Lessons from mutating a minibinder against a NifB/NifX family protein

The target is a bacterial NifB/NifX family molybdenum-iron cluster-binding protein, or possibly one domain of it.

Target sequence: MTIASTFDKETGDVFQHFGRTETFRIYTVEDGKITDKHDVSAAETGGHAALAPFLKEHGVSALIAGGIGGGARAALSSYGIALYPGVSGNADKAAEALANGTLIYDENATCHHHDGEHSCHHHGEGDGCHHSC

Starting binder sequence: SNMTQAERDLDALEYLYDGFWDYGLTADEFYRRMKRRVKIDDPRFKRLLDRIYELMRELTSGRAEEPIAKFEELERIYRQMREILLEEVRRQ

All structures and effects on binding here are computed rather than measured, so they may be mistaken.

What happens when the binder's first helix takes G to S at position 19?

Prediction: The variant scores below the starting design, which remains the baseline. Neither residue makes a lasting contact with the target, so the contacts offer no explanation. Glycine has no side chain, and this spot may have little room for one.

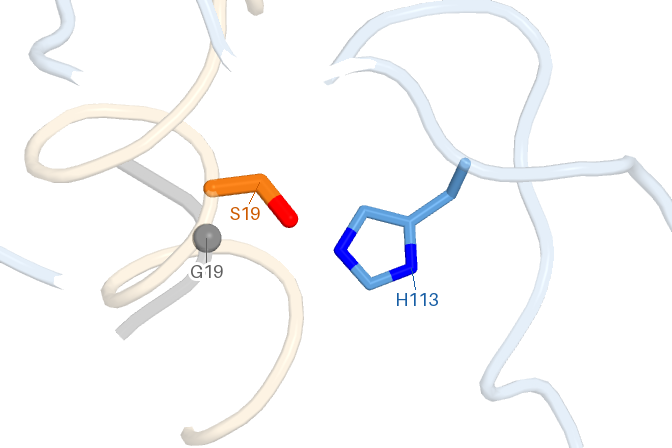
G to S at binder position 19 near target H113, with the old side chain in gray, the new one in orange and target residues in blue. These views use one predicted model apiece and draw its polar contacts as dashes; only those that persist from model to model count as bonds in the text.

How does the binder fare with Y to I at position 17, D to G at position 22 and R to V at position 33?

Prediction: It underperforms the baseline in silico. In the first helix, Y17 rests against target H48, which isoleucine only grazes. Binder D22 lies against target H17 and hydrogen bonds to the backbone of target F18 and G19, whereas glycine makes just a backbone hydrogen bond to target I68. In the second helix, valine loses arginine's faint contact with target H113. Thinner contact with the target's loops and H48 is a plausible cause, though no single mutation can be blamed.

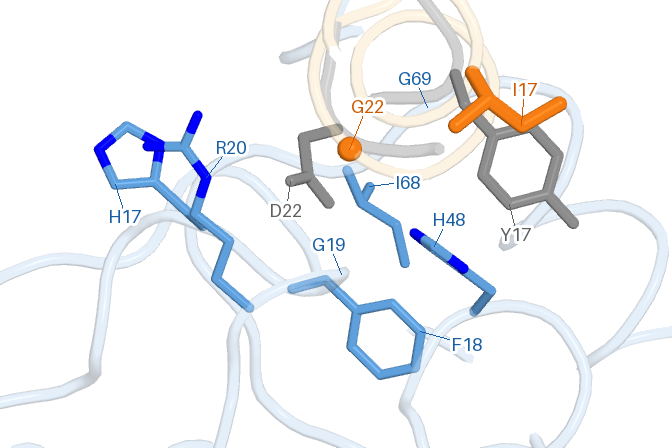
Y to I at binder position 17 and D to G at position 22, with target H17, F18, G19, H48 and I68.

What about Y to R at position 15, D to S at position 18 and R to L at position 33?

Prediction: This combination scores below the baseline. Binder D18, in the first helix, forms a salt bridge with target R20 and a hydrogen bond to target H48. Serine, shorter and uncharged, keeps only a light touch on H48. Binder R15 finds a salt bridge with target D127, L33 makes no lasting contact, and the binder shifts on the target. A new charge pair evidently does not guarantee a better design.

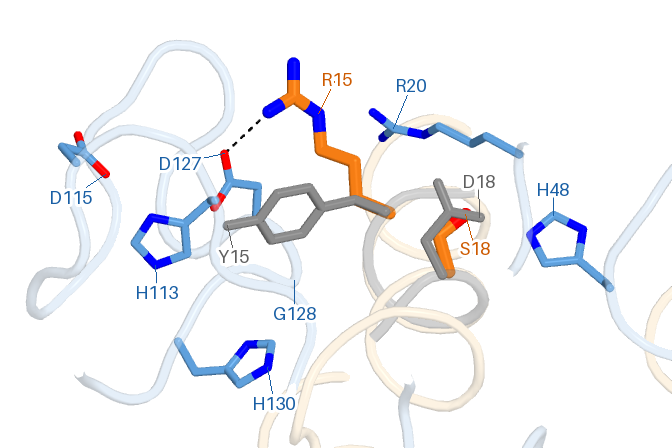
Y to R at binder position 15 and D to S at position 18, with target R20, H48, H113 and D127.

Does reversing a charge in the first helix, R to E at position 8, matter?

Prediction: The variant scores about level with the baseline and is not kept. Neither side chain engages the target consistently, which probably explains the tolerance. Elsewhere, binder T60 comes to rest against target G70, with no evident benefit.

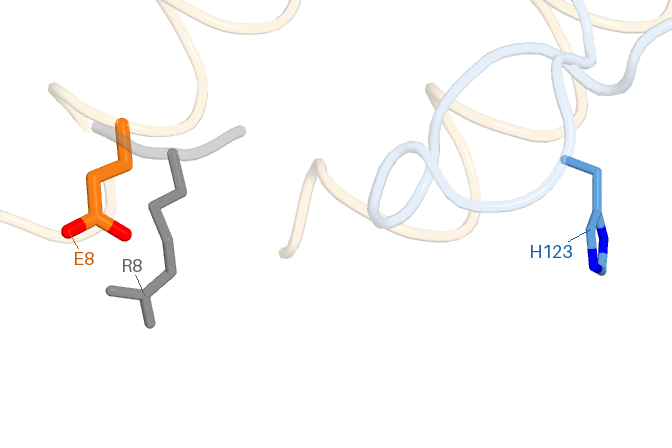
R to E at binder position 8, with target H123.

What does E to L at position 75 do in the fourth helix?

Prediction: In silico, it underperforms the baseline. Binder E75 sits against target A49, while leucine merely brushes target A50. The binder moves, bringing its F71 against target S78 but costing its D22 the contact with target H17 and the hydrogen bond to the F18 backbone. A hydrophobic residue might seem a natural partner for alanine, yet this one appears to unsettle the wider fit.

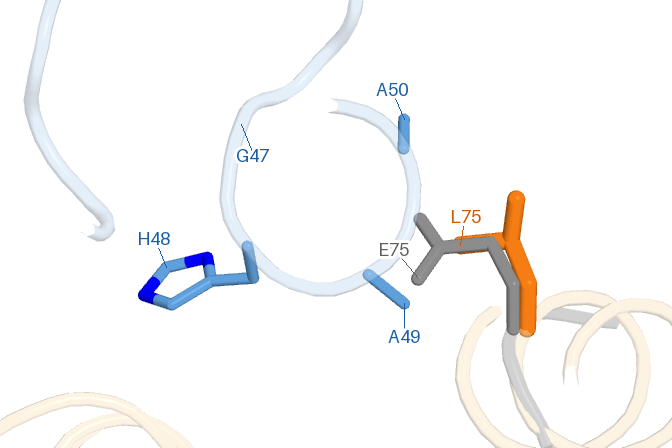
E to L at binder position 75, with target A49 and A50.

How does the conservative mutation D to E at position 22 turn out?

Prediction: It scores below the baseline. Glutamate keeps the charge and still lies against target H17, but it hydrogen bonds to the backbone of target R20 instead of F18 and G19. In this arrangement, the extra carbon probably carries the acid group past the spot that aspartate reaches.

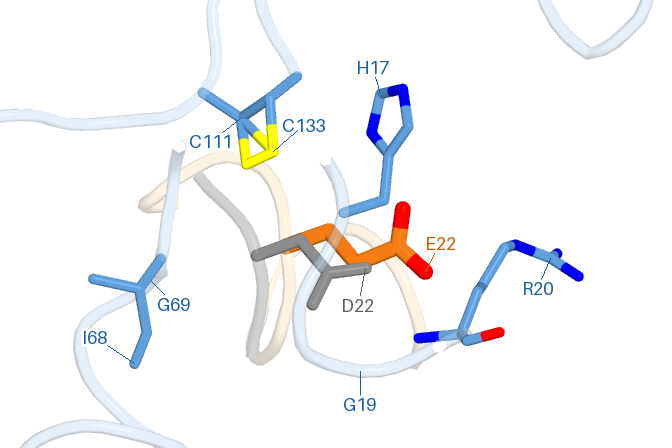
D to E at binder position 22, with target H17, G19 and R20.

What follows from W to M at position 21, R to E at position 32 and F to P at position 71?

Prediction: The variant scores far below the baseline, and it cannot be placed reliably on the target. In the baseline, binder W21 spreads across target H48, A49, G71, A72 and A75, and binder F71 covers target A74 and A75. Binder R32 has no regular partner. Such small target residues leave a surface that broad rings can cover, so removing both rings is a likely cause. Proline may also distort the fourth helix, and these effects cannot be separated.

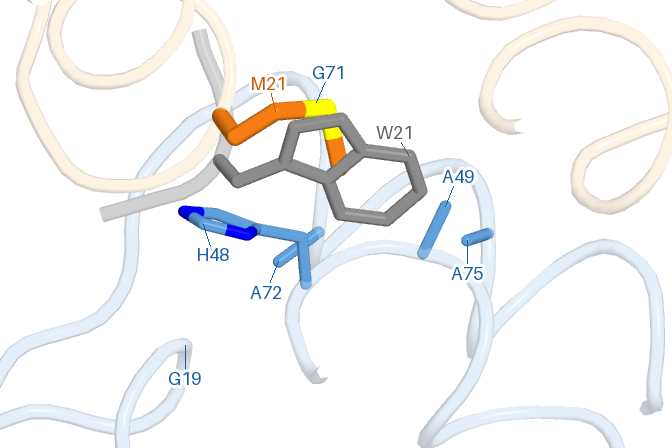
W to M at binder position 21, with target H48, A49, G71, A72 and A75.

Does I to L at position 68 make a difference?

Prediction: The score is about the same, and the baseline stands. From the fourth helix, isoleucine leans on target Y79, and leucine reaches both Y79 and S78. Either hydrophobic shape seems adequate against the tyrosine ring.

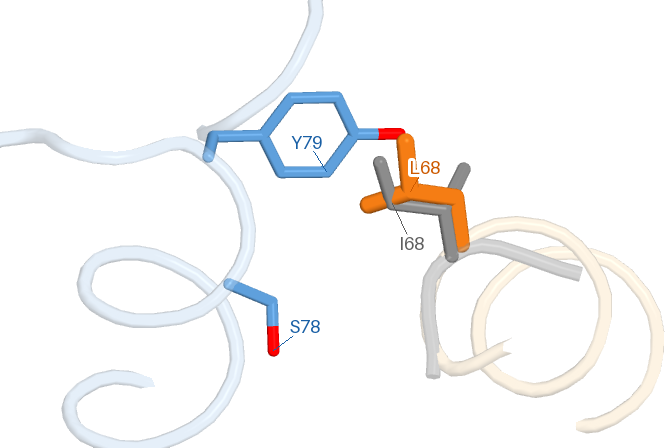
I to L at binder position 68, with target S78 and Y79.

What is the effect of L to N at position 16, in the first helix?

Prediction: The variant outperforms the starting design in silico and becomes the baseline. Leucine has no lasting target contact, and asparagine only skims target H114, but binder Y15 and Y23 now both lie against that histidine. A smaller, polar side chain may help the target's histidine-rich loop settle alongside the binder.

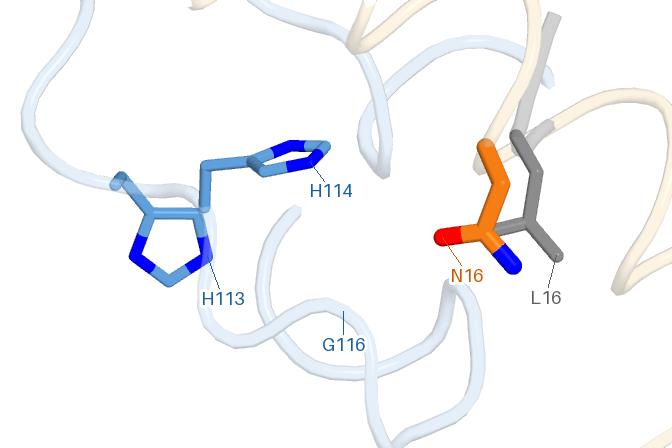
L to N at binder position 16, with target H113, H114 and G116.

With N16 in place, how does I to M at position 68 compare?

Prediction: It roughly ties the baseline and is set aside. Methionine keeps the contact with target Y79, again suggesting that several hydrophobic side chains serve here. Binder Y15 and Y23 lose their contacts with target H114 at no clear cost, so those contacts alone are unlikely to explain the advantage of N16.

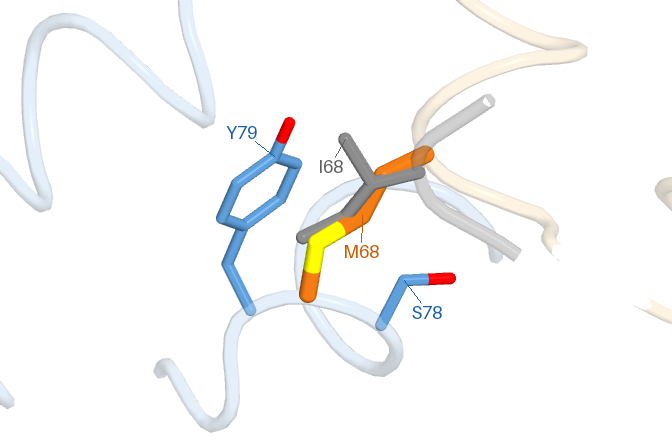
I to M at binder position 68, with target S78 and Y79.

What happens with T to W at position 60, in the third helix?

Prediction: The variant underperforms by a wide margin in silico, with no trustworthy bound arrangement. Binder T60 lies against target G70, where the lack of a side chain allows a close approach. Tryptophan is probably too bulky for that space, although the uncertain structure cannot confirm a clash.

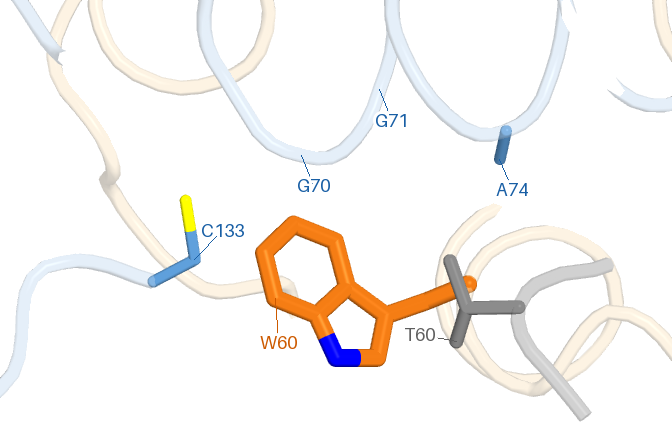
T to W at binder position 60, with target G70, G71 and A74.

How does the binder respond to W to V at position 21, Y to N at position 23 and F to I at position 71?

Prediction: It scores far below the baseline, and its position on the target becomes uncertain. Binder W21 and F71 cover the alanine-rich surface around target A49 and A75. Binder Y23, in the loop after the first helix, hydrogen bonds to target H17 and nestles against C111 and H114. The smaller replacements presumably cannot span these surfaces, which implicates the aromatic residues as a group without singling one out.

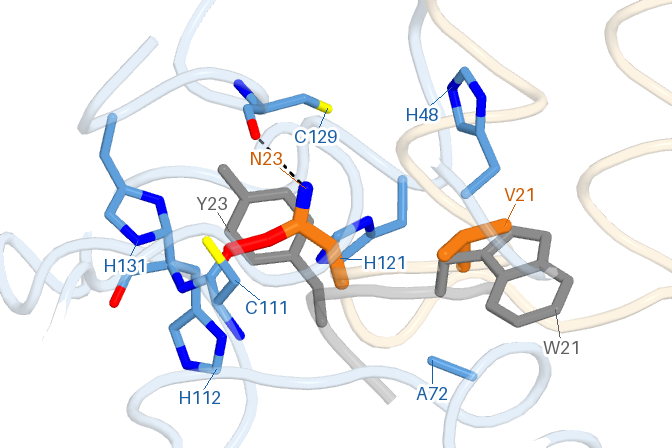
W to V at binder position 21 and Y to N at position 23, with target H48, A72, C111 and H112.

What does G to I at position 19 bring?

Prediction: The score falls far below the baseline's. Isoleucine makes no lasting target contact, and the contacts of binder Y15 with target H114 and binder W21 with target F18 disappear, as does a backbone hydrogen bond from binder F20 to target G70. Binder D11 and F71 gain contacts with target H123 and S78, to little avail. Together with the serine result, this suggests that a side chain here disturbs how its neighbors fit.

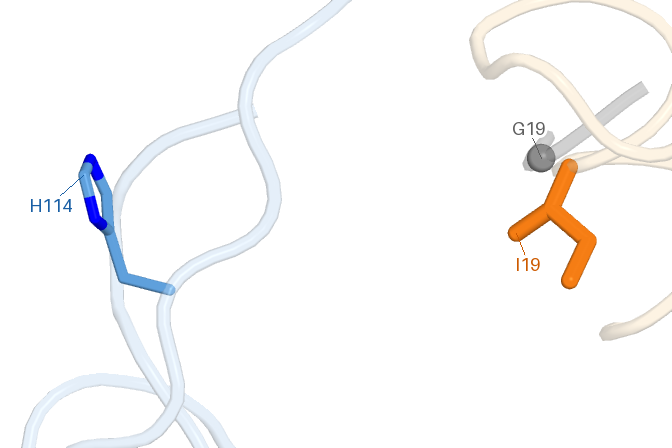
G to I at binder position 19, with target H114.

Does R to Q at position 37, in the second helix, change anything?

Prediction: Variant and baseline score about alike, so arginine stays. It only grazes target H118, and glutamine has no regular partner. Binder Y15 also loses its contact with target H114. The positive charge seems to contribute little in this arrangement.

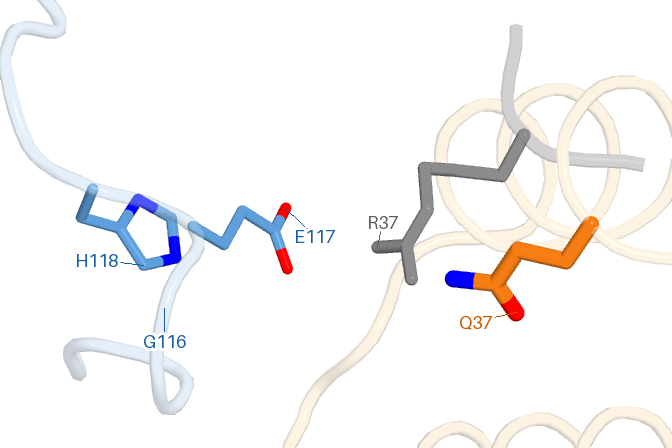
R to Q at binder position 37, with target G116, E117 and H118.

What comes of G to Q at position 24, T to P at position 60 and F to M at position 71?

Prediction: In silico the variant badly underperforms the baseline, and no dependable complex emerges. Beforehand, binder G24 lightly touches target T110, binder T60 meets target G70, and binder F71 covers target A49, A74 and A75. Proline could disrupt the third helix, methionine lacks a flat ring, and glutamine could strain the loop. Any of these might contribute.

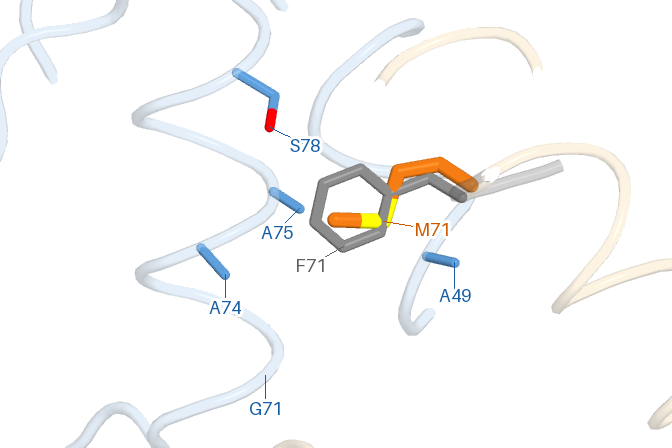
F to M at binder position 71, with target A49, A74 and A75.

How does F to W at position 71 fare on its own?

Prediction: It scores above the baseline and replaces it, so W71 joins N16. Tryptophan keeps the contacts with target A74 and A75, exchanges target A49 for G71, and hydrogen bonds to target S78. Its larger ring carries an NH group that phenylalanine lacks, which plausibly suits a surface of small residues edged by serine.

The binder also shifts. Its W21 gains a backbone hydrogen bond with target A72 but leaves target F18, while its F20 and D22 lose hydrogen bonds to the backbone of target G70 and F18, respectively.

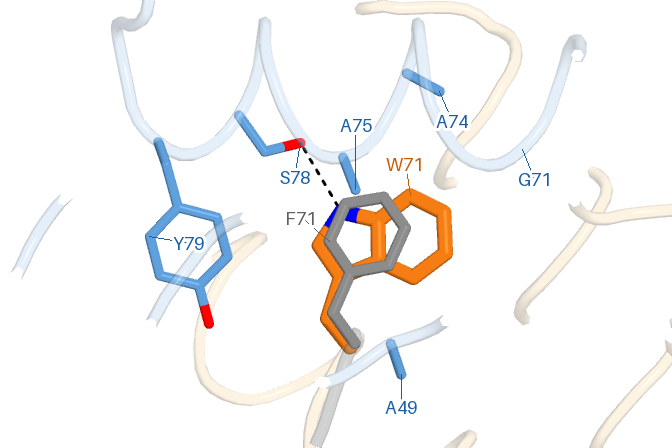
F to W at binder position 71, with target G71, A74, A75 and S78.

What about I to L at position 40, in a binder loop?

Prediction: The variant scores roughly even with the baseline and is not adopted. The binder's placement changes, but neither residue has a lasting target contact, which is consistent with a position outside the interface.

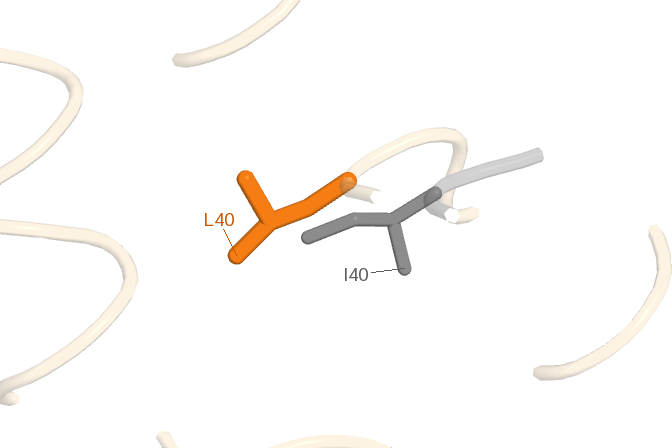
I to L at binder position 40, with no target residue close enough to be drawn.

What results from D to F at position 22, G to D at position 24 and R to Q at position 79?

Prediction: The variant outperforms the baseline in silico, and all three mutations are kept. In this baseline, binder D22 has only a hydrogen bond to target H48. Phenylalanine instead fits among target F18, G19, H48, L51 and A72, a partly hydrophobic site that suits a ring, and its backbone hydrogen bonds to target G69.

Binder G24 only brushes target G69 and G70, whereas aspartate hydrogen bonds to target H112 and to the backbone of C111 and H113. Binder Y15 also gains hydrogen bonds with target H113 and H114, and neither residue at binder position 79 holds a target contact. F22 and D24 are therefore the likelier contributors, but neither is tested alone.

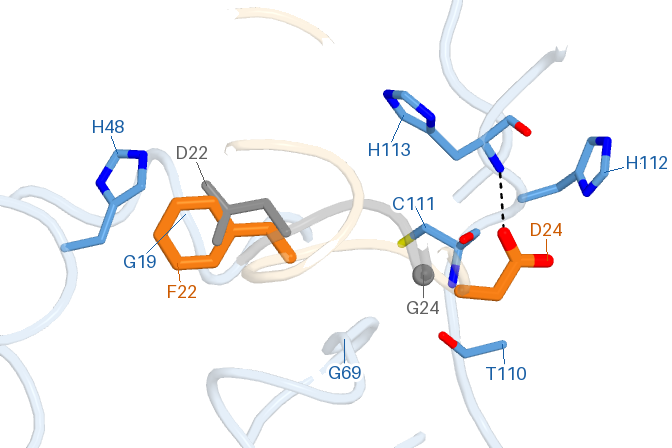
D to F at binder position 22 and G to D at position 24, with target G19, H48, G69, C111, H112 and H113.

This variant is the best overall. It carries N16, F22, D24, W71 and Q79, scores far above the starting design, and has a confidently predicted interface.

Final binder sequence: SNMTQAERDLDALEYNYDGFWFYDLTADEFYRRMKRRVKIDDPRFKRLLDRIYELMRELTSGRAEEPIAKWEELERIYQQMREILLEEVRRQ

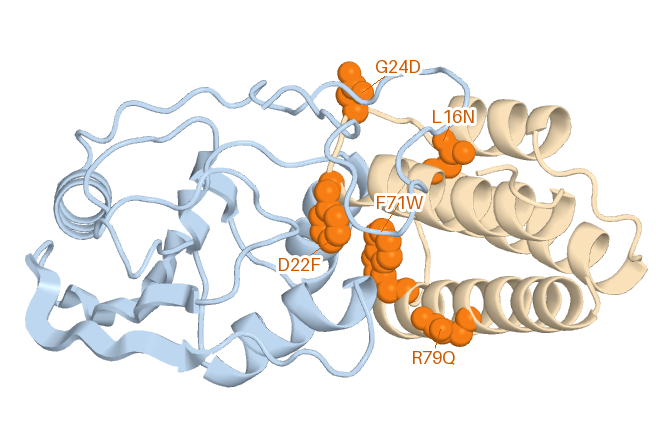
The whole final complex, with the target in pale blue, the binder in pale orange and side chains that differ from the start as orange spheres.

The predictions favor a binder that lays broad aromatic side chains over the target's small helical residues. Binder W21 and F22 cover the region around target H48 and A72, while W71 covers target A74 and A75 and hydrogen bonds to S78. Of these, only W71 is supported by a mutation made alone. Around them, binder Y17 and D18 meet target H48, E75 meets target A49, and position 68 accepts I, L or M against target Y79.

Along the target's loops, the predictions favor hydrogen-bonding partners: binder Y23 for target H17, and binder Y15 and D24 for the stretch from target C111 to H114. Asparagine is preferred to leucine at binder position 16. In the final model, binder R33, R36 and R37 also form salt bridges with target D115, though their value there is untested.

The predictions argue against replacing binder G19 with a larger residue, putting bulk at position 60, or using leucine at position 75. They also disfavor combinations that strip out the aromatic rings or put proline into the contacting helices.